# Reading a Nanobody Interface, One Mutant at a Time

The surface at stake has two parts. One is a patch of β-strand carrying target residues K17, L21, R30, T32, W43, R44, T45, I46, V48 and N49. The other is a stretch of helix presenting D62, N65, Y66 and L69. Greasy side chains (I46, V48, L69) sit beside positively charged ones (R30, R44), so a binder has to satisfy both kinds of chemistry at once.

The target is the allosteric (dimerisation) domain of 2-isopropylmalate synthase LeuA from Alphaproteobacteria, an enzyme of leucine biosynthesis. The binder is a nanobody, a single antibody domain that reaches its target mainly through three loops, CDR1 to CDR3. Structures and binding outcomes here are all computed, and only experiments could confirm them. Residues are numbered sequentially along each chain, not by an antibody scheme.

Target sequence: MRRYAVYIDEMRLVDFKVRILNSGTEAVTRVTIESMDGEGRSWRTIGVNANIVVASLEALLDAVNYKLLRDGASADPESKPA

Starting binder sequence: EVQLVESGGGLVEAGGSLRLSCVASGLDLEFLNMAWFRQVPGQEREFVSHISAAGRFTYYADSVKGRFTISRDNAKNAMYLQMNELKPDDTAVYYCAATLFNFDDPDNPDRYMFWGQGTQVTVSS

Co-folded model of the target and the binder:
């Protein structure tokens, strides 16, 4: 139930993982989402929150926004140290 | 446009200390997850350290853990790397890097969208 693939323009979700992090004061949820574009590049974003829904949304929003920002700057020269 | 400018490099004897600075412009540092990478000519960039946008999470390469400390000062729009107990193997060009997003692999240089031009650190034996 926690794993599925979703297509959003040239982007899909290829993994969804949830871990409970035990702390001394409060357990929090860490969600990791692995995404892939049409060129086979993948990235994994995270969200951490006591509420699993909030953690999931944070990870998903970062995944989508990273892809959109990266692609919107597609004419950007390769960033590298001089 | 986001720009990162490193400073604080130089020549230091083994066992010495240096403090690197990275000043950002074009975006408030509070929105940036930041990292230091280093590179020796002819080698791939090596991850050194990472600090999250809020400053609550830090990560270090094993080779520098316990000797280097990453920190940030959002009021000055700056990130720092305090380097203690320097070794000749620490000699490299050090690069400041930044990303807007949270990744589970902050040691991967491909996650960083903004890069500085580098500052040379040389540790003599």
């Amino acid at each position: 139930m926690r794993r599925y693939a979703v297509y959003i323009d040239e982007m899909r979700l290829v993994d969804f993982k949830v871990r409970i992090l035990n702390s001394g004061t409060e357990a929090v949820t860490r969600v990791t989402i692995e995404s892939m574009d049409g060129e086979g590049r993948s990235w994994r974003t995270i969200g951490v929150n006591a509420n699993i829904v909030v953690a999931s949304l944070e990870a998903l929003l970062d995944a989508v926004n990273y892809k959109l920002l990266r692609d919107g700057a597609s004419a950007d020269p390769e960033s590298k140290p001089a | 446009e986001v720009q990162l400018v490193e400073s604080g490099g130089g020549l230091v004897e083994a066992g010495g200390s240096l403090r690197l600075s990275c000043v950002a412009s074009g975006l408030d540092l509070e929105f940036l997850n930041m990292a230091w990478f280093r590179q020796v000519p002819g080698q791939e960039r090596e991850f050194v350290s990472h600090i999250s946008a809020a400053g609550r999470f830090t990560y270090y390469a094993d080779s520098v853990k316990g000797r280097f400390t990453i920190s940030r000062d959002n009021a000055k729009n700056a990130m720092y790397l305090q380097m203690n107990e320097l070794k000749p193997d620490d000699t490299a060009v050090y690069y400041c890097a930044a990303t807007l997003f949270n990744f589970d692999d902050p040691d991967n240089p491909d996650r960083y969208m903004f890069w500085g031009q580098g500052t040379q650190v040389t540790v003599s034996s």

The starting design is the first incumbent. Its modelled complex is too uncertain to say which residues touch the target.

## 1. Mutant F57Y + N102L + D105E

This mutant combines one replacement in CDR2, F57Y, with two in CDR3, N102L and D105E. It is predicted to grip the target far more firmly than the incumbent, and it becomes the new incumbent.

The old contacts cannot be read, but the new ones can. The binder's Y57 lies against the target's I46 and V48. L102 also rests on I46, while its backbone hydrogen-bonds to the backbone of I46 and to D62. E105 forms a salt bridge with R44. A likely reason for the gain is that leucine suits greasy I46 better than polar asparagine does, though the three replacements arrive together and none can claim the credit.

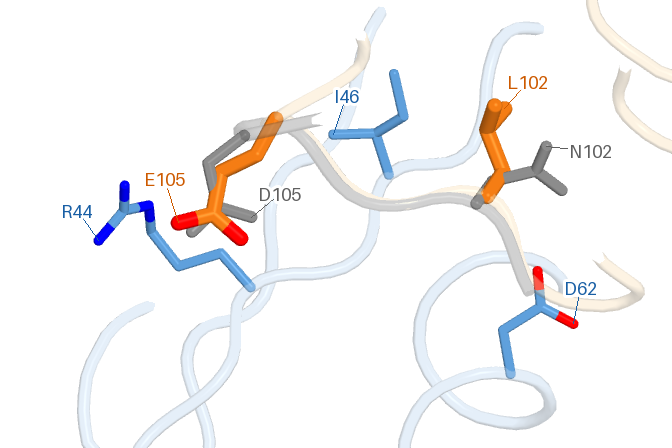
N102L and D105E in close-up, with the old side chains gray, the new ones orange and target residues R44, I46 and D62 blue. The close-ups each come from a single predicted structure, whose polar contacts are dashed; the discussion ignores those that don't recur across predictions.

## 2. Mutant D104H

The replacement is D104H, in CDR3. Think of it as a severe predicted downgrade to binding; the incumbent stays.

In the incumbent, D104 makes a salt bridge with the target's R44, shares a backbone-to-backbone hydrogen bond with it, and touches T32 and I46. With H104, the model offers no placement reliable enough to show what replaces these contacts. The probable cause is charge: histidine lacks the firm negative charge that aspartate sets against arginine.

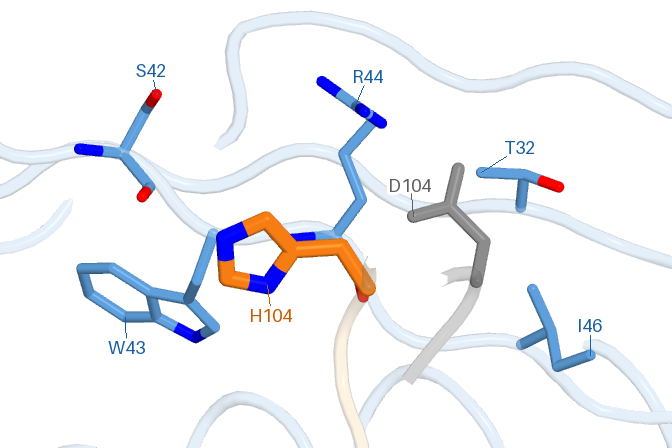
D104H laid onto the earlier design's pose, near target residues T32, S42, W43, R44 and I46.

## 3. Mutant R56Q + F101L + D104N

Here R56Q in CDR2 joins F101L and D104N in CDR3. If this mutant goes ahead, the incumbent is expected to be much the better binder of the target, so the incumbent is kept.

Three sets of contacts are at risk. R56 hydrogen-bonds to the backbone of the target's V48 and pairs with E58; F101 nestles among D62, N65, Y66 and L69 on the helix; D104 holds R44. None can be traced with confidence in the mutant. Both R56Q and D104N remove a charge that had an opposite partner, which may contribute, but the trial cannot apportion the loss.

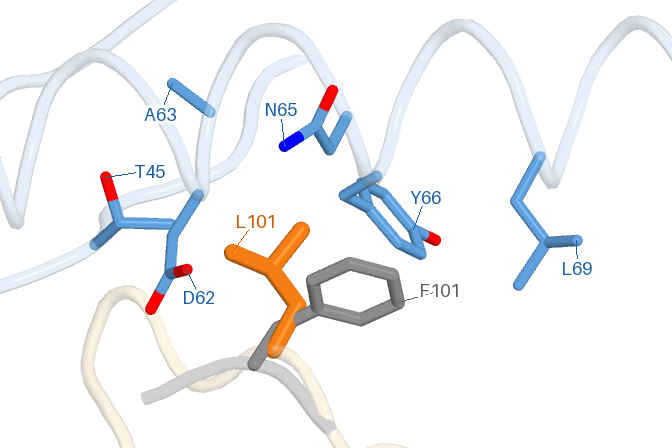
F101L laid onto the earlier design's pose, near target residues T45, D62, A63, N65, Y66 and L69.

## 4. Mutant P106V

The replacement is P106V, late in CDR3. Once it is introduced, the predicted interaction between binder and target strengthens, a plain gain, and V106 is carried forward in the new incumbent.

Neither P106 nor V106 has a lasting contact with the target, so the contacts at this position do not explain the improvement. Valine may alter how the loop is held, since proline restricts a backbone more, but that is only a guess.

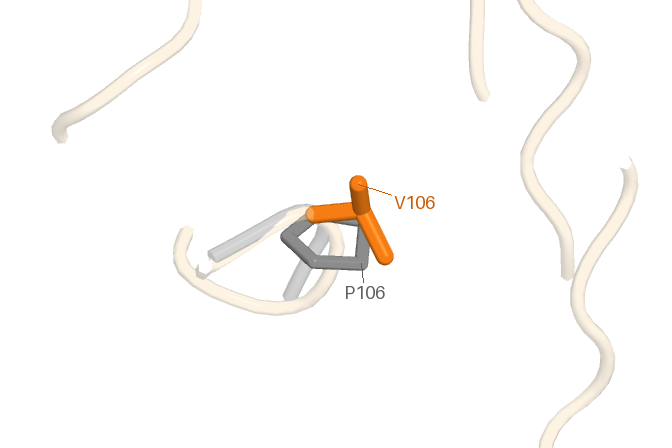
P106V in close-up, with no target residue near enough to be drawn.

## 5. Mutant L100V + D104E

Both replacements, L100V and D104E, are in CDR3. So, this mutant versus the incumbent: the mutant is predicted to bind far more weakly, and the incumbent stays.

L100 has only a marginal contact with the target's D62. D104 does much more, now pairing with both R30 and R44 while touching T32 and I46. In the mutant, neither position has a dependable modelled contact. D104E keeps the negative charge, so loss of charge cannot be the explanation, and the pair leaves open which replacement does the harm.

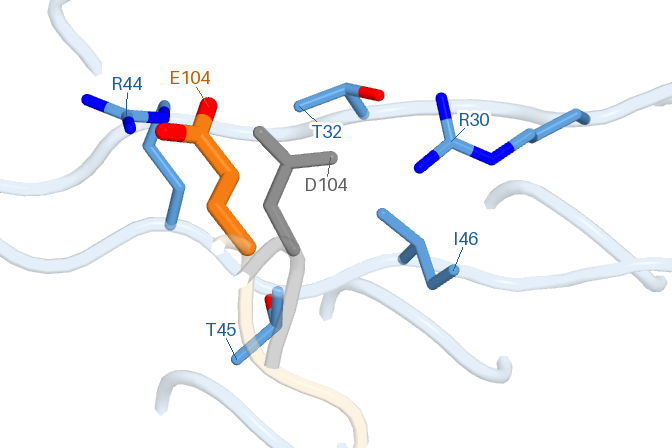
D104E laid onto the earlier design's pose, near target residues R30, T32, R44, T45 and I46.

## 6. Mutant F31L + L100V + D104E

This mutant adds F31L, in CDR1, to L100V and D104E in CDR3. It is predicted to grip the target far less firmly than the incumbent, which remains in place.

F31 has no stable contact with the target to lose. L100 contributes little, and D104 again has the arginine pairings with R30 and R44. The mutant's own interface cannot be read reliably. The contacts give no clear reason for the drop, and F31L has not been tested alone.

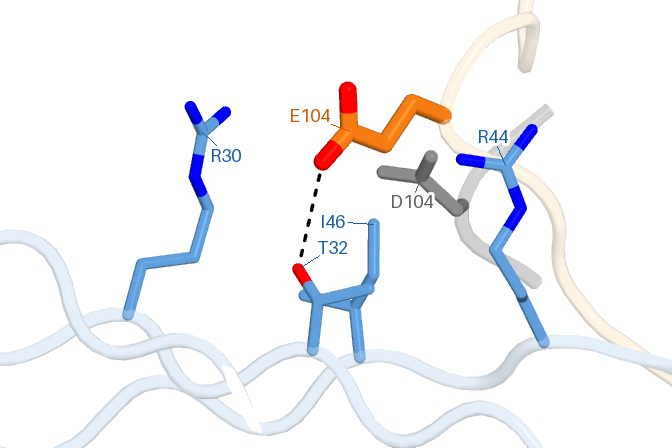
D104E in close-up, near target residues R30, T32, R44 and I46.

## 7. Mutant F101I

A single replacement, F101I, falls in CDR3. Think of it as a large downgrade to predicted binding; the incumbent is retained.

F101 is the binder's main hold on the target's helix, lying against D62, N65, Y66 and L69. Once it is isoleucine, no trustworthy arrangement emerges. Isoleucine is still greasy, so hydrophobicity alone seems not to be enough; the inference is that this site needs the size and flat aromatic ring of phenylalanine.

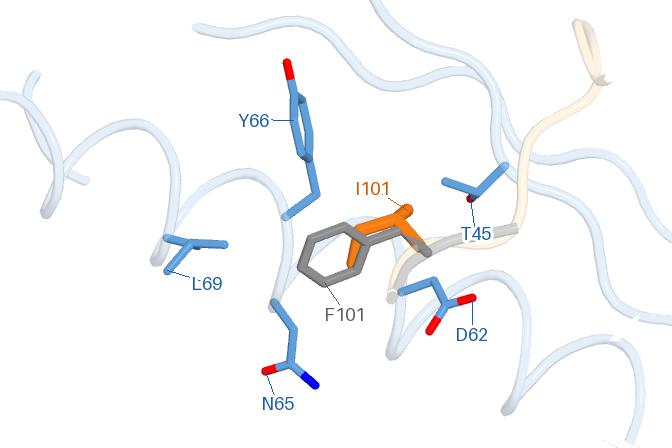
F101I laid onto the earlier design's pose, near target residues T45, D62, N65, Y66 and L69.

## 8. Mutant D104T

The replacement is D104T, in CDR3. If it goes ahead, the incumbent is predicted to be by far the better binder, and it is not displaced.

The incumbent's D104 forms salt bridges with the target's R30 and R44, and also touches T32 and I46. Threonine is polar but uncharged, so it cannot form those salt bridges, which probably accounts for much of the loss. The mutant's modelled pose is too doubtful to show what T104 does instead.

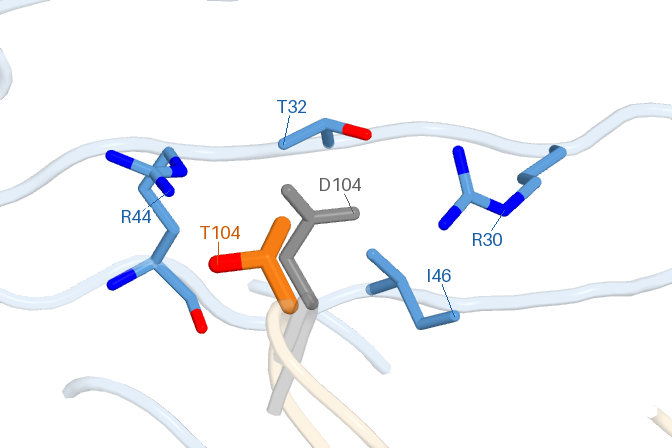
D104T laid onto the earlier design's pose, near target residues R30, T32, R44 and I46.

## 9. Mutant F103I

F103I is another single replacement in CDR3. Once it is introduced, the interaction is predicted to weaken greatly, so F103 stays in the incumbent.

F103 rests against the target's T45 on the strand and Y66 on the helix, touching both halves of the surface. With I103, those contacts can no longer be placed confidently. Isoleucine keeps the greasy character but loses the aromatic ring, which is the likely weakness.

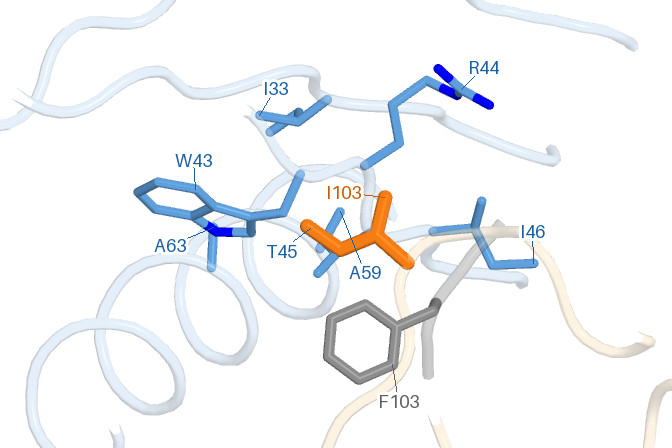
F103I laid onto the earlier design's pose, near target residues I33, W43, R44, T45, I46, A59 and A63.

## 10. Mutant L102Y + E105D

Two CDR3 replacements come together, L102Y and E105D. So, this mutant versus the incumbent: the mutant is modelled as far the weaker binder, and the incumbent stands.

L102 covers the target's I46, and its backbone bonds to I46 and D62. E105 pairs with R44. Neither set of contacts can be recovered reliably in the mutant. Tyrosine is much bulkier than leucine and may not fit against I46, while aspartate keeps the charge of E105 on a shorter side chain. The trial does not separate the two.

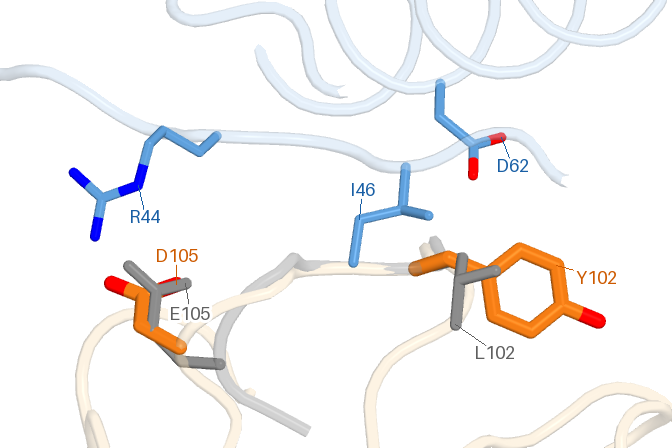
L102Y and E105D in close-up, near target residues R44, I46 and D62.

## 11. Mutant Y57I + L102Y

This mutant pairs Y57I in CDR2 with L102Y in CDR3. It is predicted to hold the target far less firmly than the incumbent, which is kept.

Y57 touches the target's R30, I46 and V48, and L102 meets the same I46 from CDR3. No confident contacts survive at either position. As before, the bulk of Y102 is a reasonable suspect, but Y57I also removes an aromatic ring, so the blame remains shared.

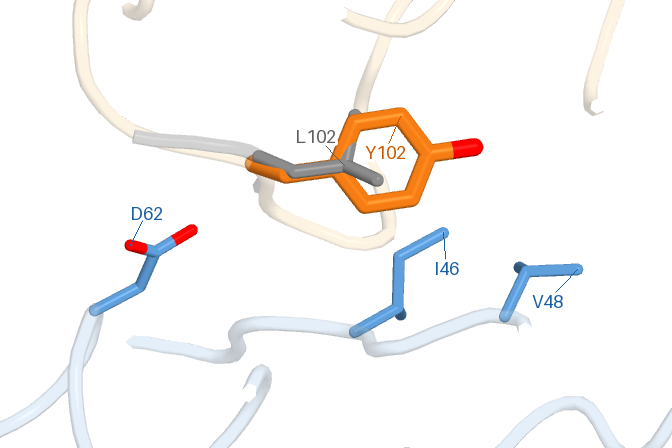
L102Y laid onto the earlier design's pose, near target residues I46, V48 and D62.

## 12. Mutant Y57A + L102I + D104E

Y57A in CDR2 is combined with L102I and D104E in CDR3. Think of the set as a large predicted downgrade to binding; the incumbent remains.

This time the mutant's contacts are readable. I102 keeps every contact L102 had with the target's I46 and D62. E104 keeps R44 and I46 but loses R30 and T32. E105 gains contacts with W43 and R44. Against that, A57 has no stable contact, and the unchanged R56 loses both V48 and E58. The small alanine probably leaves the CDR2 side poorly held, though the trial does not isolate it.

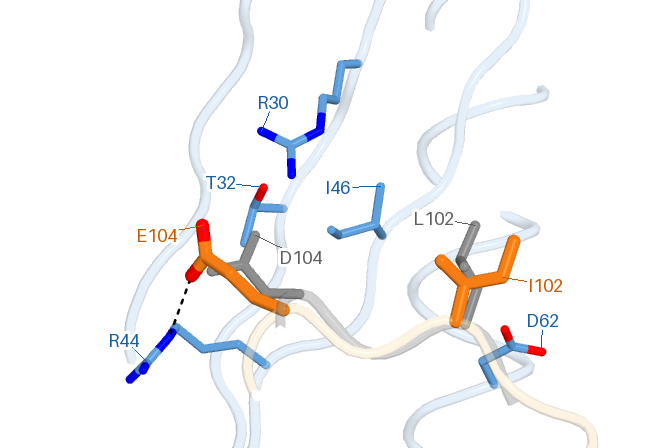
D104E and L102I in close-up, near target residues R30, T32, R44, I46 and D62.

## 13. Mutant F101Q + L102I + D104Y

Three neighbouring CDR3 positions change: F101Q, L102I and D104Y. If this mutant goes ahead, the incumbent is expected to be much the better binder, and it keeps its place.

The contacts at stake are F101 on the target's helix, L102 on I46, and D104 with R30 and R44. None is modelled dependably afterwards. F101Q swaps a greasy ring for a polar chain and D104Y discards a negative charge, so either could plausibly hurt.

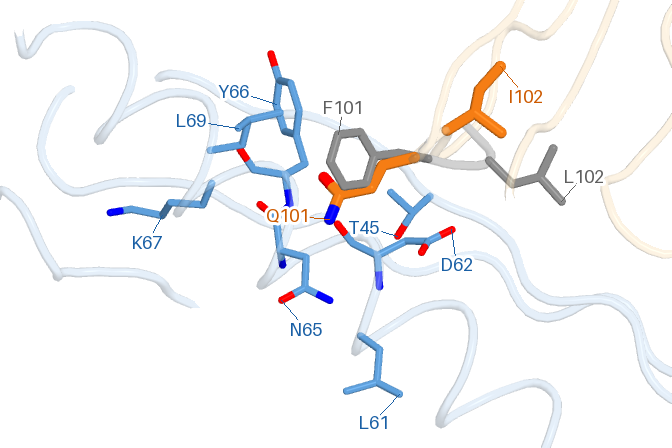
F101Q and L102I laid onto the earlier design's pose, near target residues T45, L61, D62, N65, Y66, K67 and L69.

## 14. Mutant F101L + L102I + D104P

The same three positions now carry F101L, L102I and D104P. Once these are introduced, the predicted interaction weakens greatly, and the incumbent is unchanged.

Leucine at 101 is greasy but has no ring to set against D62, N65, Y66 and L69 of the target. Proline at 104 has no charge for R30 and R44. Either loss may matter, but the mutant gives no firm pose from which to judge.

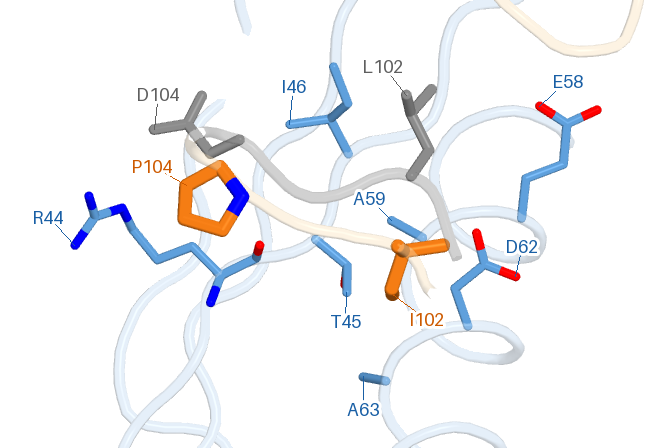
L102I and D104P laid onto the earlier design's pose, near target residues R44, T45, I46, E58, A59, D62 and A63.

## 15. Mutant F103R

The replacement is F103R, alone in CDR3. So, this mutant versus the incumbent: the mutant is predicted to bind far more weakly, and the incumbent stays.

F103's contacts with the target's T45 and Y66 give way to an unreadable interface. Arginine is long but charged and not aromatic. It also adds positive charge to a neighbourhood that already holds the target's R44, a plausible source of repulsion.

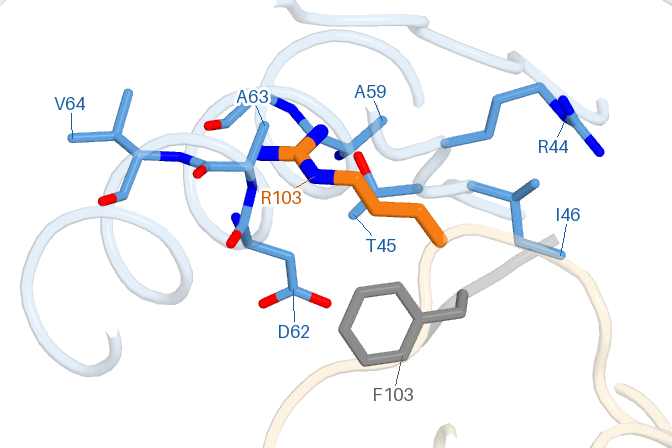
F103R laid onto the earlier design's pose, near target residues R44, T45, I46, A59, L60, D62, A63 and V64.

## 16. Mutant L100Y + F103R

L100Y joins F103R, both in CDR3. The pair is predicted to grip the target far less firmly than the incumbent, which is retained.

L100 has little to lose beyond its marginal contact with the target's D62, whereas F103 has T45 and Y66. Since F103R alone already brings a large predicted loss, it may be enough to explain this one. The effect of L100Y stays hidden.

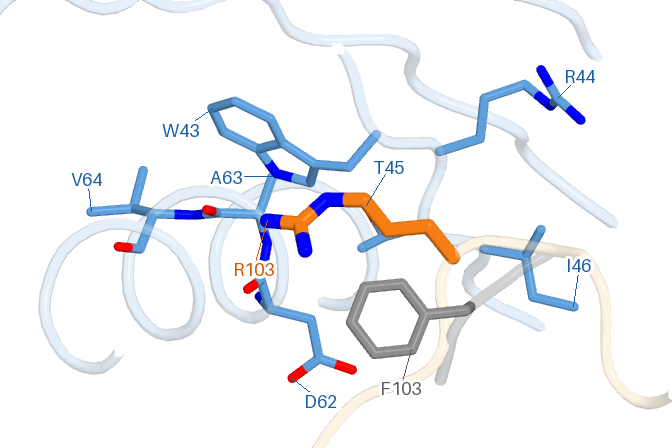
F103R laid onto the earlier design's pose, near target residues W43, R44, T45, I46, D62, A63 and V64.

## 17. Mutant R56N + D104E

This mutant joins R56N in CDR2 to D104E in CDR3. Think of it as a plain upgrade to predicted binding; it becomes the new incumbent.

N56 gives up R56's salt bridge with the target's E58 and its contact with N49, but it still hydrogen-bonds to the backbone of V48 and now touches V48 as well. E104 no longer pairs with R30, yet keeps its salt bridge with R44 and its contacts with T32 and I46. Nearby, Y57 gains a hydrogen bond to R30. Glutamate preserves the negative charge of aspartate, which probably helps it stand in, but the gain belongs to the pair.

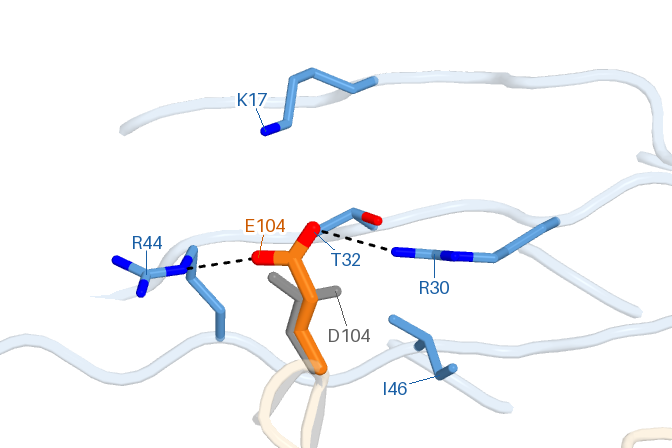
D104E in close-up, near target residues K17, R30, T32, R44 and I46.

## The final design

The last incumbent is the best design overall, predicted to bind far better than the start. It carries R56N, F57Y, N102L, D104E, D105E and P106V, and its modelled interface earns moderate confidence.

Final binder sequence: EVQLVESGGGLVEAGGSLRLSCVASGLDLEFLNMAWFRQVPGQEREFVSHISAAGNYTYYADSVKGRFTISRDNAKNAMYLQMNELKPDDTAVYYCAATLFLFEEVDNPDRYMFWGQGTQVTVSS

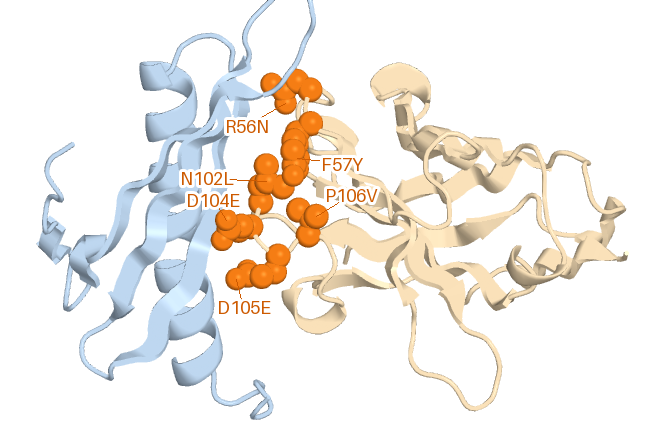
The whole final complex, with the target pale blue, the binder pale orange and the side chains that differ from the start shown as orange spheres.

## What this target wants from a binder

The predictions favor a CDR3 that reaches both halves of the surface. On the helix side, position 101 should be phenylalanine, set against D62, N65, Y66 and L69: isoleucine alone is predicted to cost a great deal, and the mutants with leucine or glutamine also fail, though in company. Position 103 likewise favors phenylalanine, which in the final model touches W43, T45 and Y66. Isoleucine and arginine each fail there alone.

Position 104 needs a negative charge facing R44. Histidine and threonine fail singly, and no mutant with an uncharged side chain there succeeds. Glutamate appears in both failing and improving combinations, so it is acceptable in the right context rather than proven better than aspartate. Glutamate at 105 adds a second partner for R44; its advantage over aspartate is never isolated.

Position 102 favors a medium-sized greasy side chain over I46. Leucine is the safe choice, both tyrosine mutants do badly, and isoleucine can preserve the contacts but has been tried only in failing combinations. In CDR2, tyrosine at 57 reaches L21, R30, I46 and V48, and the mutants with isoleucine or alanine there fail, again alongside other changes. Asparagine at 56 can hold the backbone of V48 without arginine's charge.

What to avoid, then, is trimming the aromatic rings at 101 and 103 or neutralising the acid at 104. The gain from valine at 106 is a reminder that a position without target contacts can still matter, for reasons the contacts do not reveal.